Mutating a minibinder against a nitric oxide dioxygenase

The target is a nitric oxide dioxygenase from Bacteroidota, possibly a single domain of it: MPITFISGGVGVTPLISMLQSLSFDKPSQPLTWVHPCRNQTVHAFKEDVKSMAENNPDLSQHIFYDALTEKDEKDGVLQGPLDLNKIEAFPKESQYYICGPAGFIAQQHKELIAKGVPGDAISFEEFGPQLLNLN

The starting design is an 82-residue minibinder: DELMKTAKKLRELSIEAFKKEKGVDLPNLEPDVIFMMPGPISYFALFLVDKKTGDTLEVAAKRKGDDLTVEEIEFYTAEELN

Structure prediction before any mutation:
Amino acid sequence: MPITFISGGVGVTPLISMLQSLSFDKPSQPLTWVHPCRNQTVHAFKEDVKSMAENNPDLSQHIFYDALTEKDEKDGVLQGPLDLNKIEAFPKESQYYICGPAGFIAQQHKELIAKGVPGDAISFEEFGPQLLNLN
Amino acid sequence: DELMKTAKKLRELSIEAFKKEKGVDLPNLEPDVIFMMPGPISYFALFLVDKKTGDTLEVAAKRKGDDLTVEEIEFYTAEELN
């Protein structure tokens, strides 16, 4: 079963940890990494994912920058905000892990459902500044 | 302890990184909570909070060997969080 990771904000952190584990344990598993951020200078774990992709041909990336330059576009980066409709060959038959602030999760979950992804194929965890208000 | 020492180092690195990117000093941010995901590379999520305002800097970071790096930072005012 393919796995797709969709990260928002610091929600990228638990997801990169999962990606690291899967890349070592199941190198032939199809993996998709979806990460929006502001620009290349704050692109979390860019080199880590690049290194994993060089050693795992079944790892695909879809990166979105809010401040997209011509060089970024030539490098295959997409114009933010995150828009799942801009992803060619979107993996409908996949397990999905969404991690980020509550609003981010709600929006991406809604978009996946609209694309025909079964609700039981979507896992999510709120991870962001809202956690501080629960303490 | 060891995790709190890491949080303090990441605070220094994150405040400097934000100043480089945005030109803004945030000297009143203090570590509030840190999460560590251990592995061959250990990954961290750190929340730095100004206790007077509630303003927050979110930090994604990693440790590879002895090298500690800030990977992504995002600033939220207390108003944005409410």

The binder lays a four-stranded sheet across the target. Its M37 and Y43 cover a helical stretch bearing the target's T13, P14, I16, S17 and Q20. Its F35 and F47 meet a largely nonpolar patch formed by the target's V10, F127, G128, P129 and L132. Its third and fourth strands reach the target's V42, A44 and F45, flanked by the charged R38 and D48.

All structures and effects described here are computed, not measured. Each variant is compared with its parent, the best design so far, which stays in place unless a mutation is said to be carried forward.

The first variant combines F44P and L81F and is predicted to be strongly deleterious. In the parent, the binder's F44 on strand 2 only grazes the target's T13, and its loop residue L81 rests on the target's P129. The variant has no reliable pose to inspect. Proline removes a backbone NH and may disrupt the sheet, but the two mutations cannot be separated.

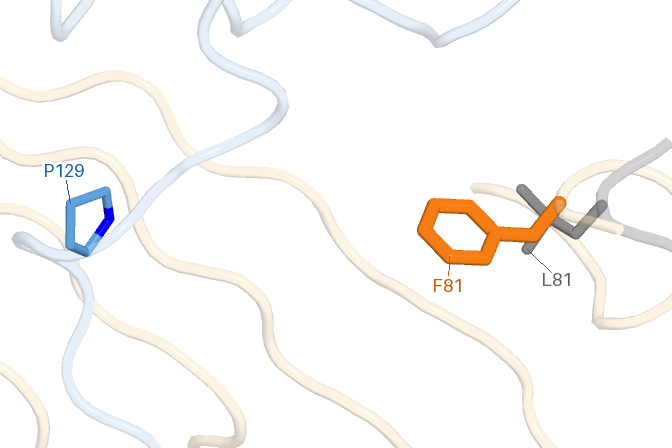
L81F beside the target's P129, with the old side chain in gray, the new one in orange and target residues in blue. The close-ups each come from a single predicted structure, whose polar contacts are dashed; the text counts only contacts that most of the models share.

A61P, on strand 3, is computed to be highly unfavorable. The alanine makes only glancing contact with the target's F45, yet without it the binder cannot be placed with confidence. The likely cause is the poor fit of proline in a strand.

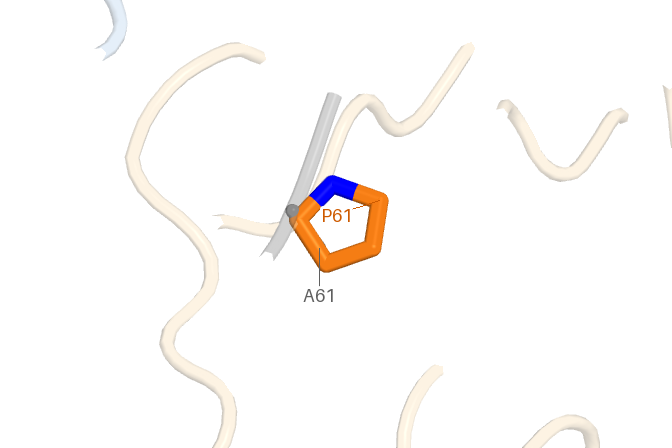
A61P laid onto the parent's pose, with no target residue near enough to draw.

For D32I, on strand 1, the prediction is strongly deleterious. The aspartate lies at the fringe of the target's L132, and a nonpolar replacement might seem to suit that neighbor. No dependable pose emerges, however, and the contacts do not explain why.

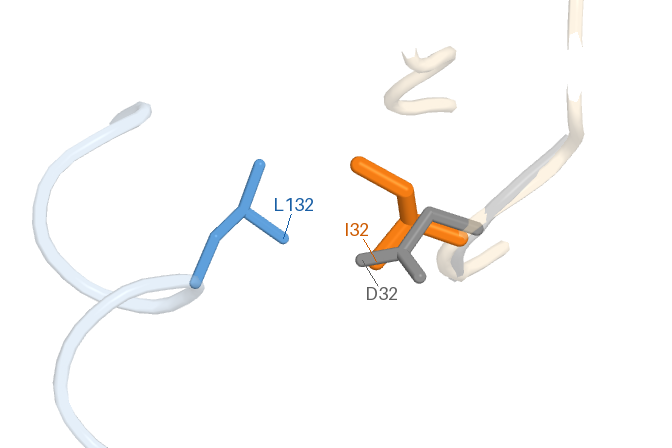
D32I laid onto the parent's pose, near the target's L132.

F47Y with Y76F is computed to be unfavorable. The binder's F47, on strand 2, touches the target's V10, G128, P129 and L132, whereas tyrosine keeps only V10. On strand 4, Y76 leans on the target's P129, but phenylalanine finds no stable contact. Both positions thus let go of P129. An added hydroxyl may sit poorly in this nonpolar patch, though either mutation could be responsible.

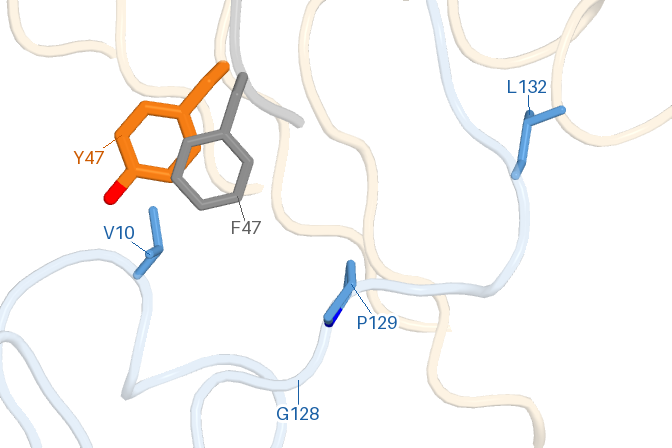
F47Y with the target's V10, G128, P129 and L132.

The strand 1 pair F35Y and M37F is predicted to be beneficial. Y35 keeps the old contact with the target's F127 and adds L131. F37 covers the target's T13, P14 and S17 as methionine did, and also reaches F127. Elsewhere, the binder's L3 and I34 pick up the target's L132 and L134, respectively, while F47 and E58 slip off P129. A rigid ring at 37 plausibly fills the space better than flexible methionine, but the gain belongs to the pair, and both are carried forward.

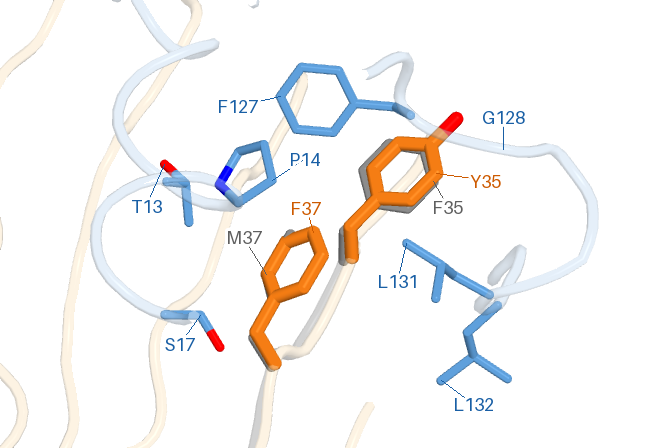
M37F and F35Y with the target's T13, P14, S17, F127 and L131.

Making E58Q and E71T together is computed to be unfavorable. On strand 3, glutamine touches the target's V10 just as glutamate did. On strand 4, E71 lies against the target's A44 and F45 and hydrogen-bonds to the F45 backbone, while the shorter threonine merely touches F45. The new contacts of the binder's L3 and I34 also vanish. These losses may outweigh any relief from removing a negative charge near the target's D48.

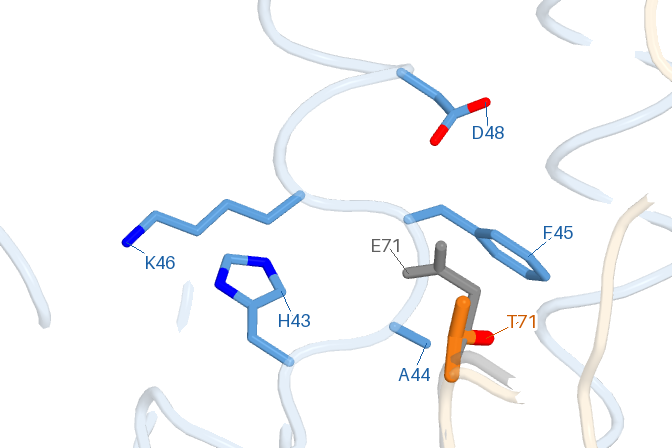
E71T with the target's A44, F45 and D48.

E72Y, on strand 4, is computed to be favorable. The glutamate touches the target's V42 and A44 and hydrogen-bonds to its H35 and A44 backbone. Tyrosine gives up those bonds and lies against the target's G9, V10 and V42. The salt bridge from the binder's E21 to the target's R38 goes too. Covering nonpolar surface with a ring appears to be worth more here than the polar contacts, and Y72 joins the parent.

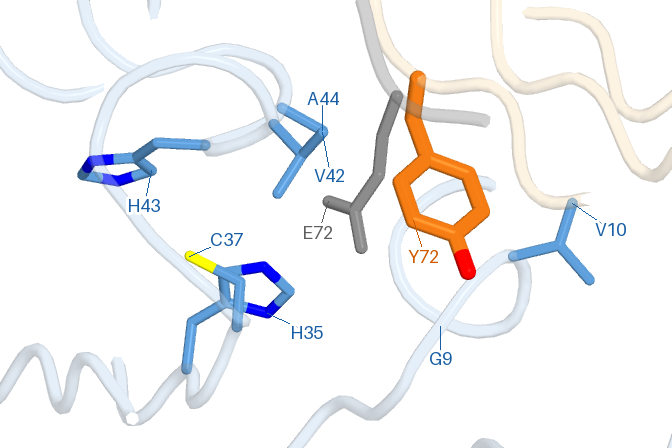
E72Y with the target's G9, V10, H35, V42 and A44.

The combination of F37W and I41S is predicted to be neutral. Tryptophan keeps the contacts of phenylalanine and extends to the target's P129. The binder's loop residue 41 hydrogen-bonds to the target's Q20 through its own backbone, so serine serves as well as isoleucine for that bond. The added contacts bring no net gain, and neither mutation is kept.

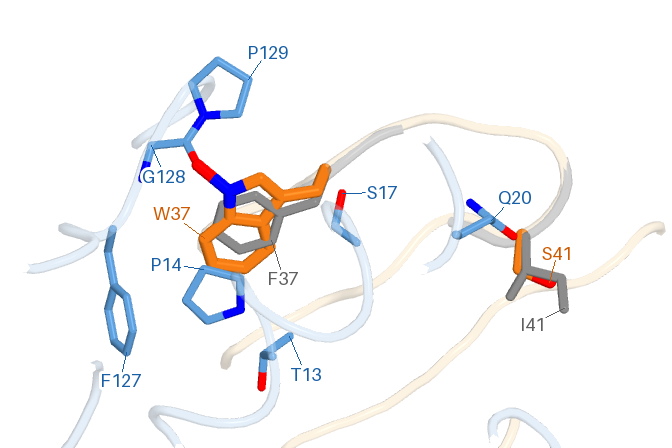
F37W and I41S with the target's T13, P14, S17, Q20, F127 and P129.

Y35F with Y43Q comes out as highly unfavorable in the computation. In the current parent, the binder's Y35 hydrogen-bonds to the backbone of the target's G128, which phenylalanine cannot do. Y43, on strand 2, spans the target's I16, S17, Q20 and F45 and hydrogen-bonds to D48. Glutamine stays near the same residues but bonds to Q20 instead of D48, and the pose shifts. Losing a central ring and both hydroxyls probably unsettles the interface.

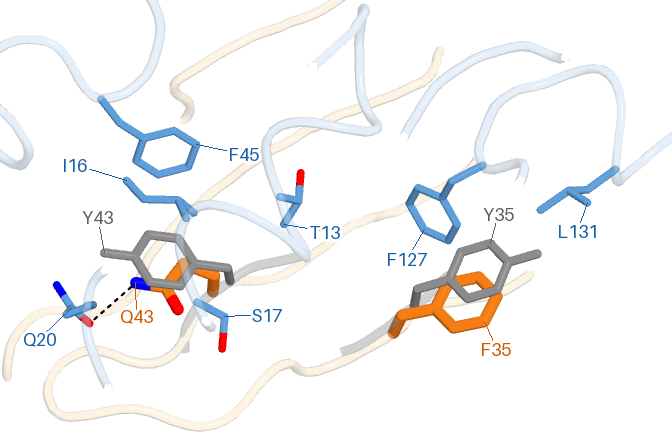
Y43Q and Y35F with the target's I16, S17, Q20, F45 and F127.

E74P is predicted to be deleterious. This strand 4 glutamate forms a salt bridge with the target's R38, and proline makes no lasting contact. Both the missing charge and a distorted strand could contribute.

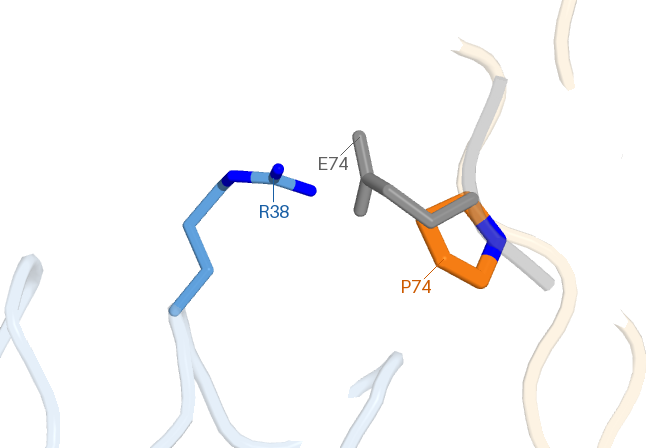
E74P beside the target's R38.

The effect of I34V, on strand 1, is predicted to be neutral. Isoleucine touches the target's L132 and pairs with it backbone to backbone, while valine holds no persistent contact. That interaction seems to matter little, and the parent keeps I34.

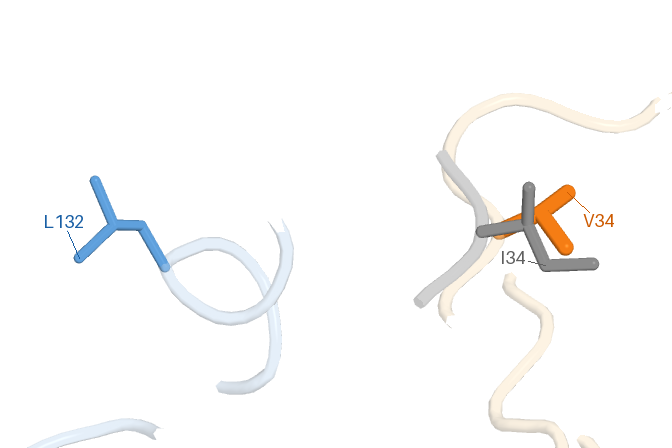
I34V beside the target's L132.

F37H and A60V together are predicted to be strongly deleterious. Histidine still covers the target's T13, P14 and S17 but loses F127. On strand 3, valine adds the target's V10 and V12 to alanine's contact with F45. Meanwhile the binder's Y43 loses its bond to the target's D48, and Y72 leaves V10. Histidine may be too polar, or valine may crowd its neighbors. More contacts at one position need not mean a better fit.

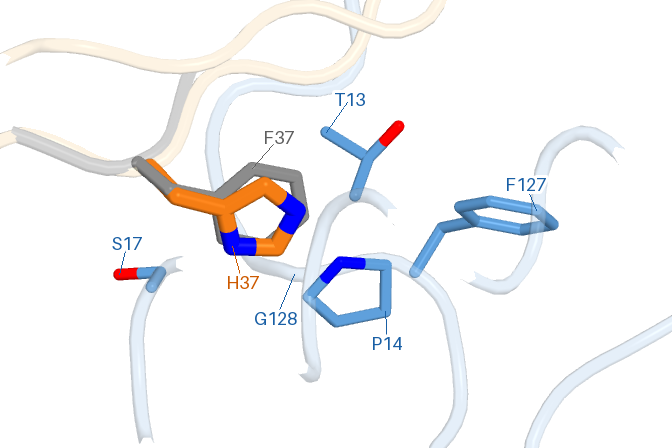
F37H with the target's T13, P14, S17 and F127.

Pairing D32L with F44I is computed to be highly unfavorable. By now the backbone of the binder's D32 hydrogen-bonds to that of the target's L134, and F44 still only brushes the target's T13. No trustworthy pose results. Both positions have appeared in earlier variants that lost their pose, so either could be the cause. With so little target contact, F44 may mainly support the binder's own fold.

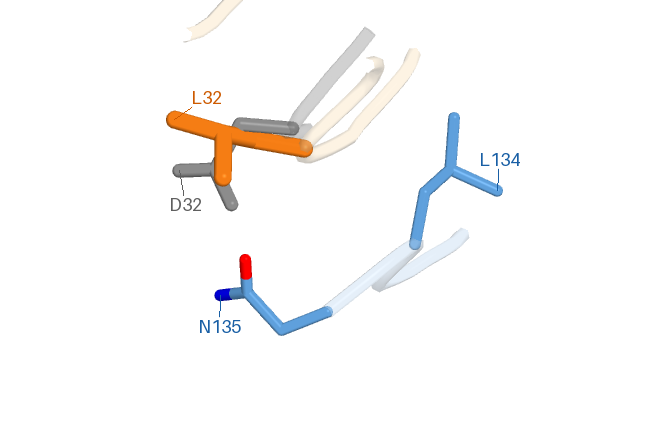
D32L laid onto the parent's pose, near the target's L134 and N135.

Y35F, this time with E71I, is predicted to be deleterious. The binder's F35 touches the target's F127 and L131 but lacks the bond to G128. Isoleucine preserves the packing of E71 on the target's A44 and F45, without the bond to the F45 backbone. Nonpolar contact apparently does not make up for the two hydrogen bonds. The milder loss than with Y35F and Y43Q suggests that Y43 matters.

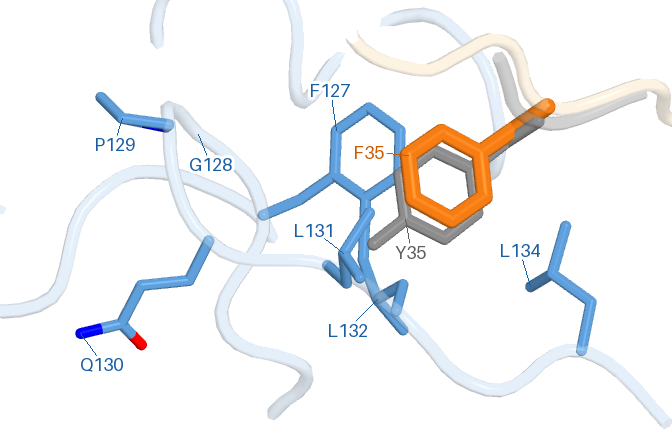
Y35F with the target's F127, G128 and L131.

The variant carrying L3W and V59L is computed to be highly unfavorable. The binder's L3, on helix 1, touches the target's L132, and tryptophan fails to hold that contact. Position 59, on strand 3, skims the target's V10 with either side chain. Such small interface changes hardly explain the drop, and the larger residues may instead strain the binder's own packing.

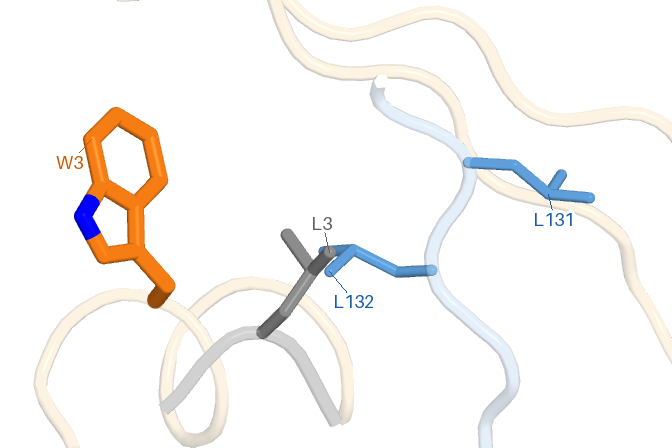
L3W near the target's L131 and L132.

For Y35Q with E71T, the computed effect is unfavorable. Glutamine still touches the target's F127 but does not bond to G128. Threonine again loses the target's A44 and the bond to the F45 backbone, and the pose shifts. Every variant that replaces E71 has fared worse than its parent, although each carries a second mutation.

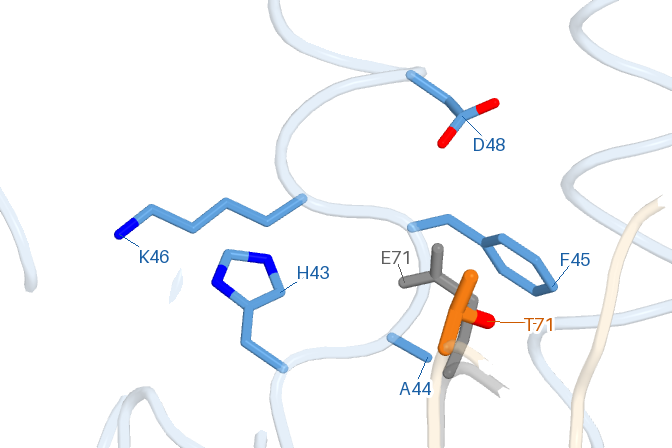
E71T with the target's H43, A44, F45, K46 and D48.

F37W on its own is predicted to be neutral. Tryptophan meets the target's T13, P14, S17 and F127, just as phenylalanine does, so the larger ring seems tolerated without adding anything. This also suggests that I41S had little effect in the earlier pair. The parent retains F37.

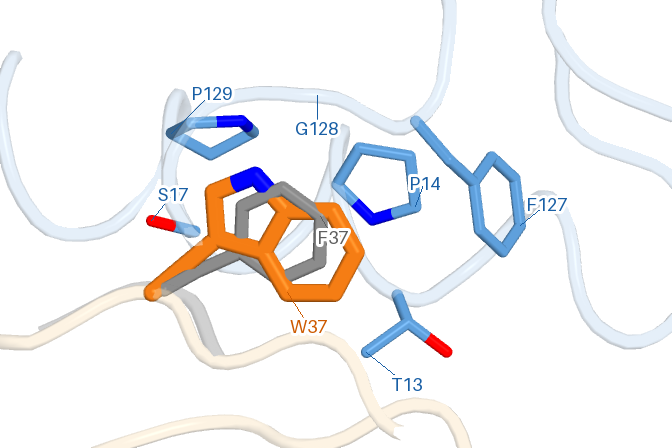
F37W with the target's T13, P14, S17 and F127.

D32Y with V33W, both on strand 1, is predicted to be beneficial. Tyrosine trades the backbone bond to the target's L134 for packing against L132 and L134. Tryptophan settles on the target's L132, which valine only approached, and the binder's F47 regains the target's G128, P129 and L132. Broad rings may cover these leucines in a way that isoleucine or leucine at 32 could not, though W33 may be what makes the difference. Both mutations are carried forward.

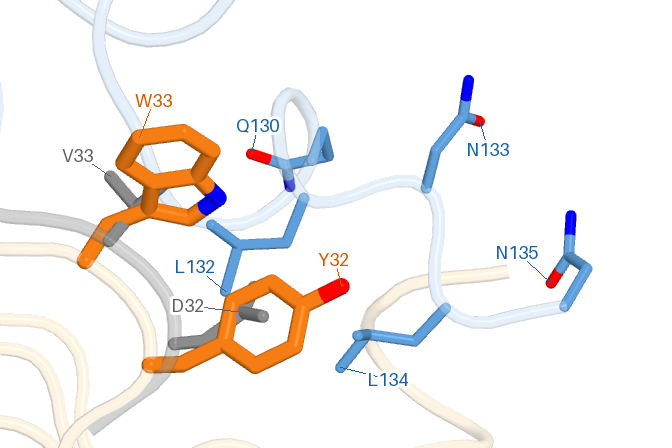
D32Y and V33W with the target's L132, N133 and L134.

The best design carries D32Y, V33W, F35Y, M37F and E72Y. It has a confidently modelled interface and is predicted to be a large improvement on the start. Its sequence is: DELMKTAKKLRELSIEAFKKEKGVDLPNLEPYWIYMFPGPISYFALFLVDKKTGDTLEVAAKRKGDDLTVEYIEFYTAEELN

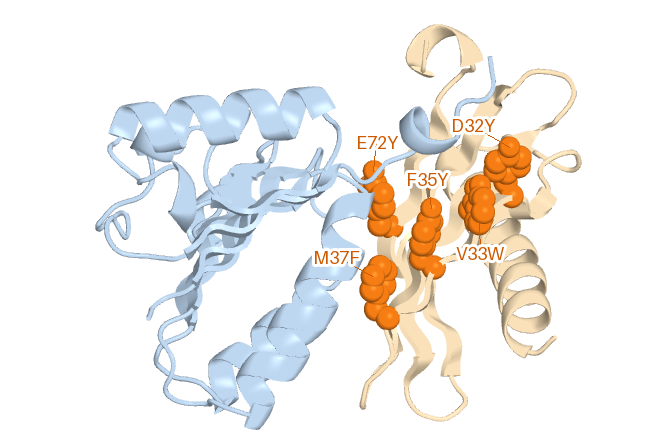
The final complex, with the target in pale blue, the binder in pale orange and the changed side chains as orange spheres.

For this target, the predictions favor a sheet rich in aromatic side chains. Binder position 37 suits phenylalanine or tryptophan over the target's T13, P14 and S17, and position 72 suits tyrosine over G9, V10 and V42. Y32 and W33, as a pair, cover the target's L132 and L134. The binder's Y43 on the target's helix and F47 on the patch around P129 are best kept. So is Y35 beside the target's F127, although its bond to G128 is absent from the final model.

The favored polar contacts run from the binder's E74 to the target's R38, from E71 to the F45 backbone, and from Y43 and K62 to D48. The predictions argue against proline in the strands and isoleucine at binder position 32. With less certainty, since these mutations came in pairs, they also argue against replacing F44, placing histidine at 37, and enlarging positions 3, 59 or 60.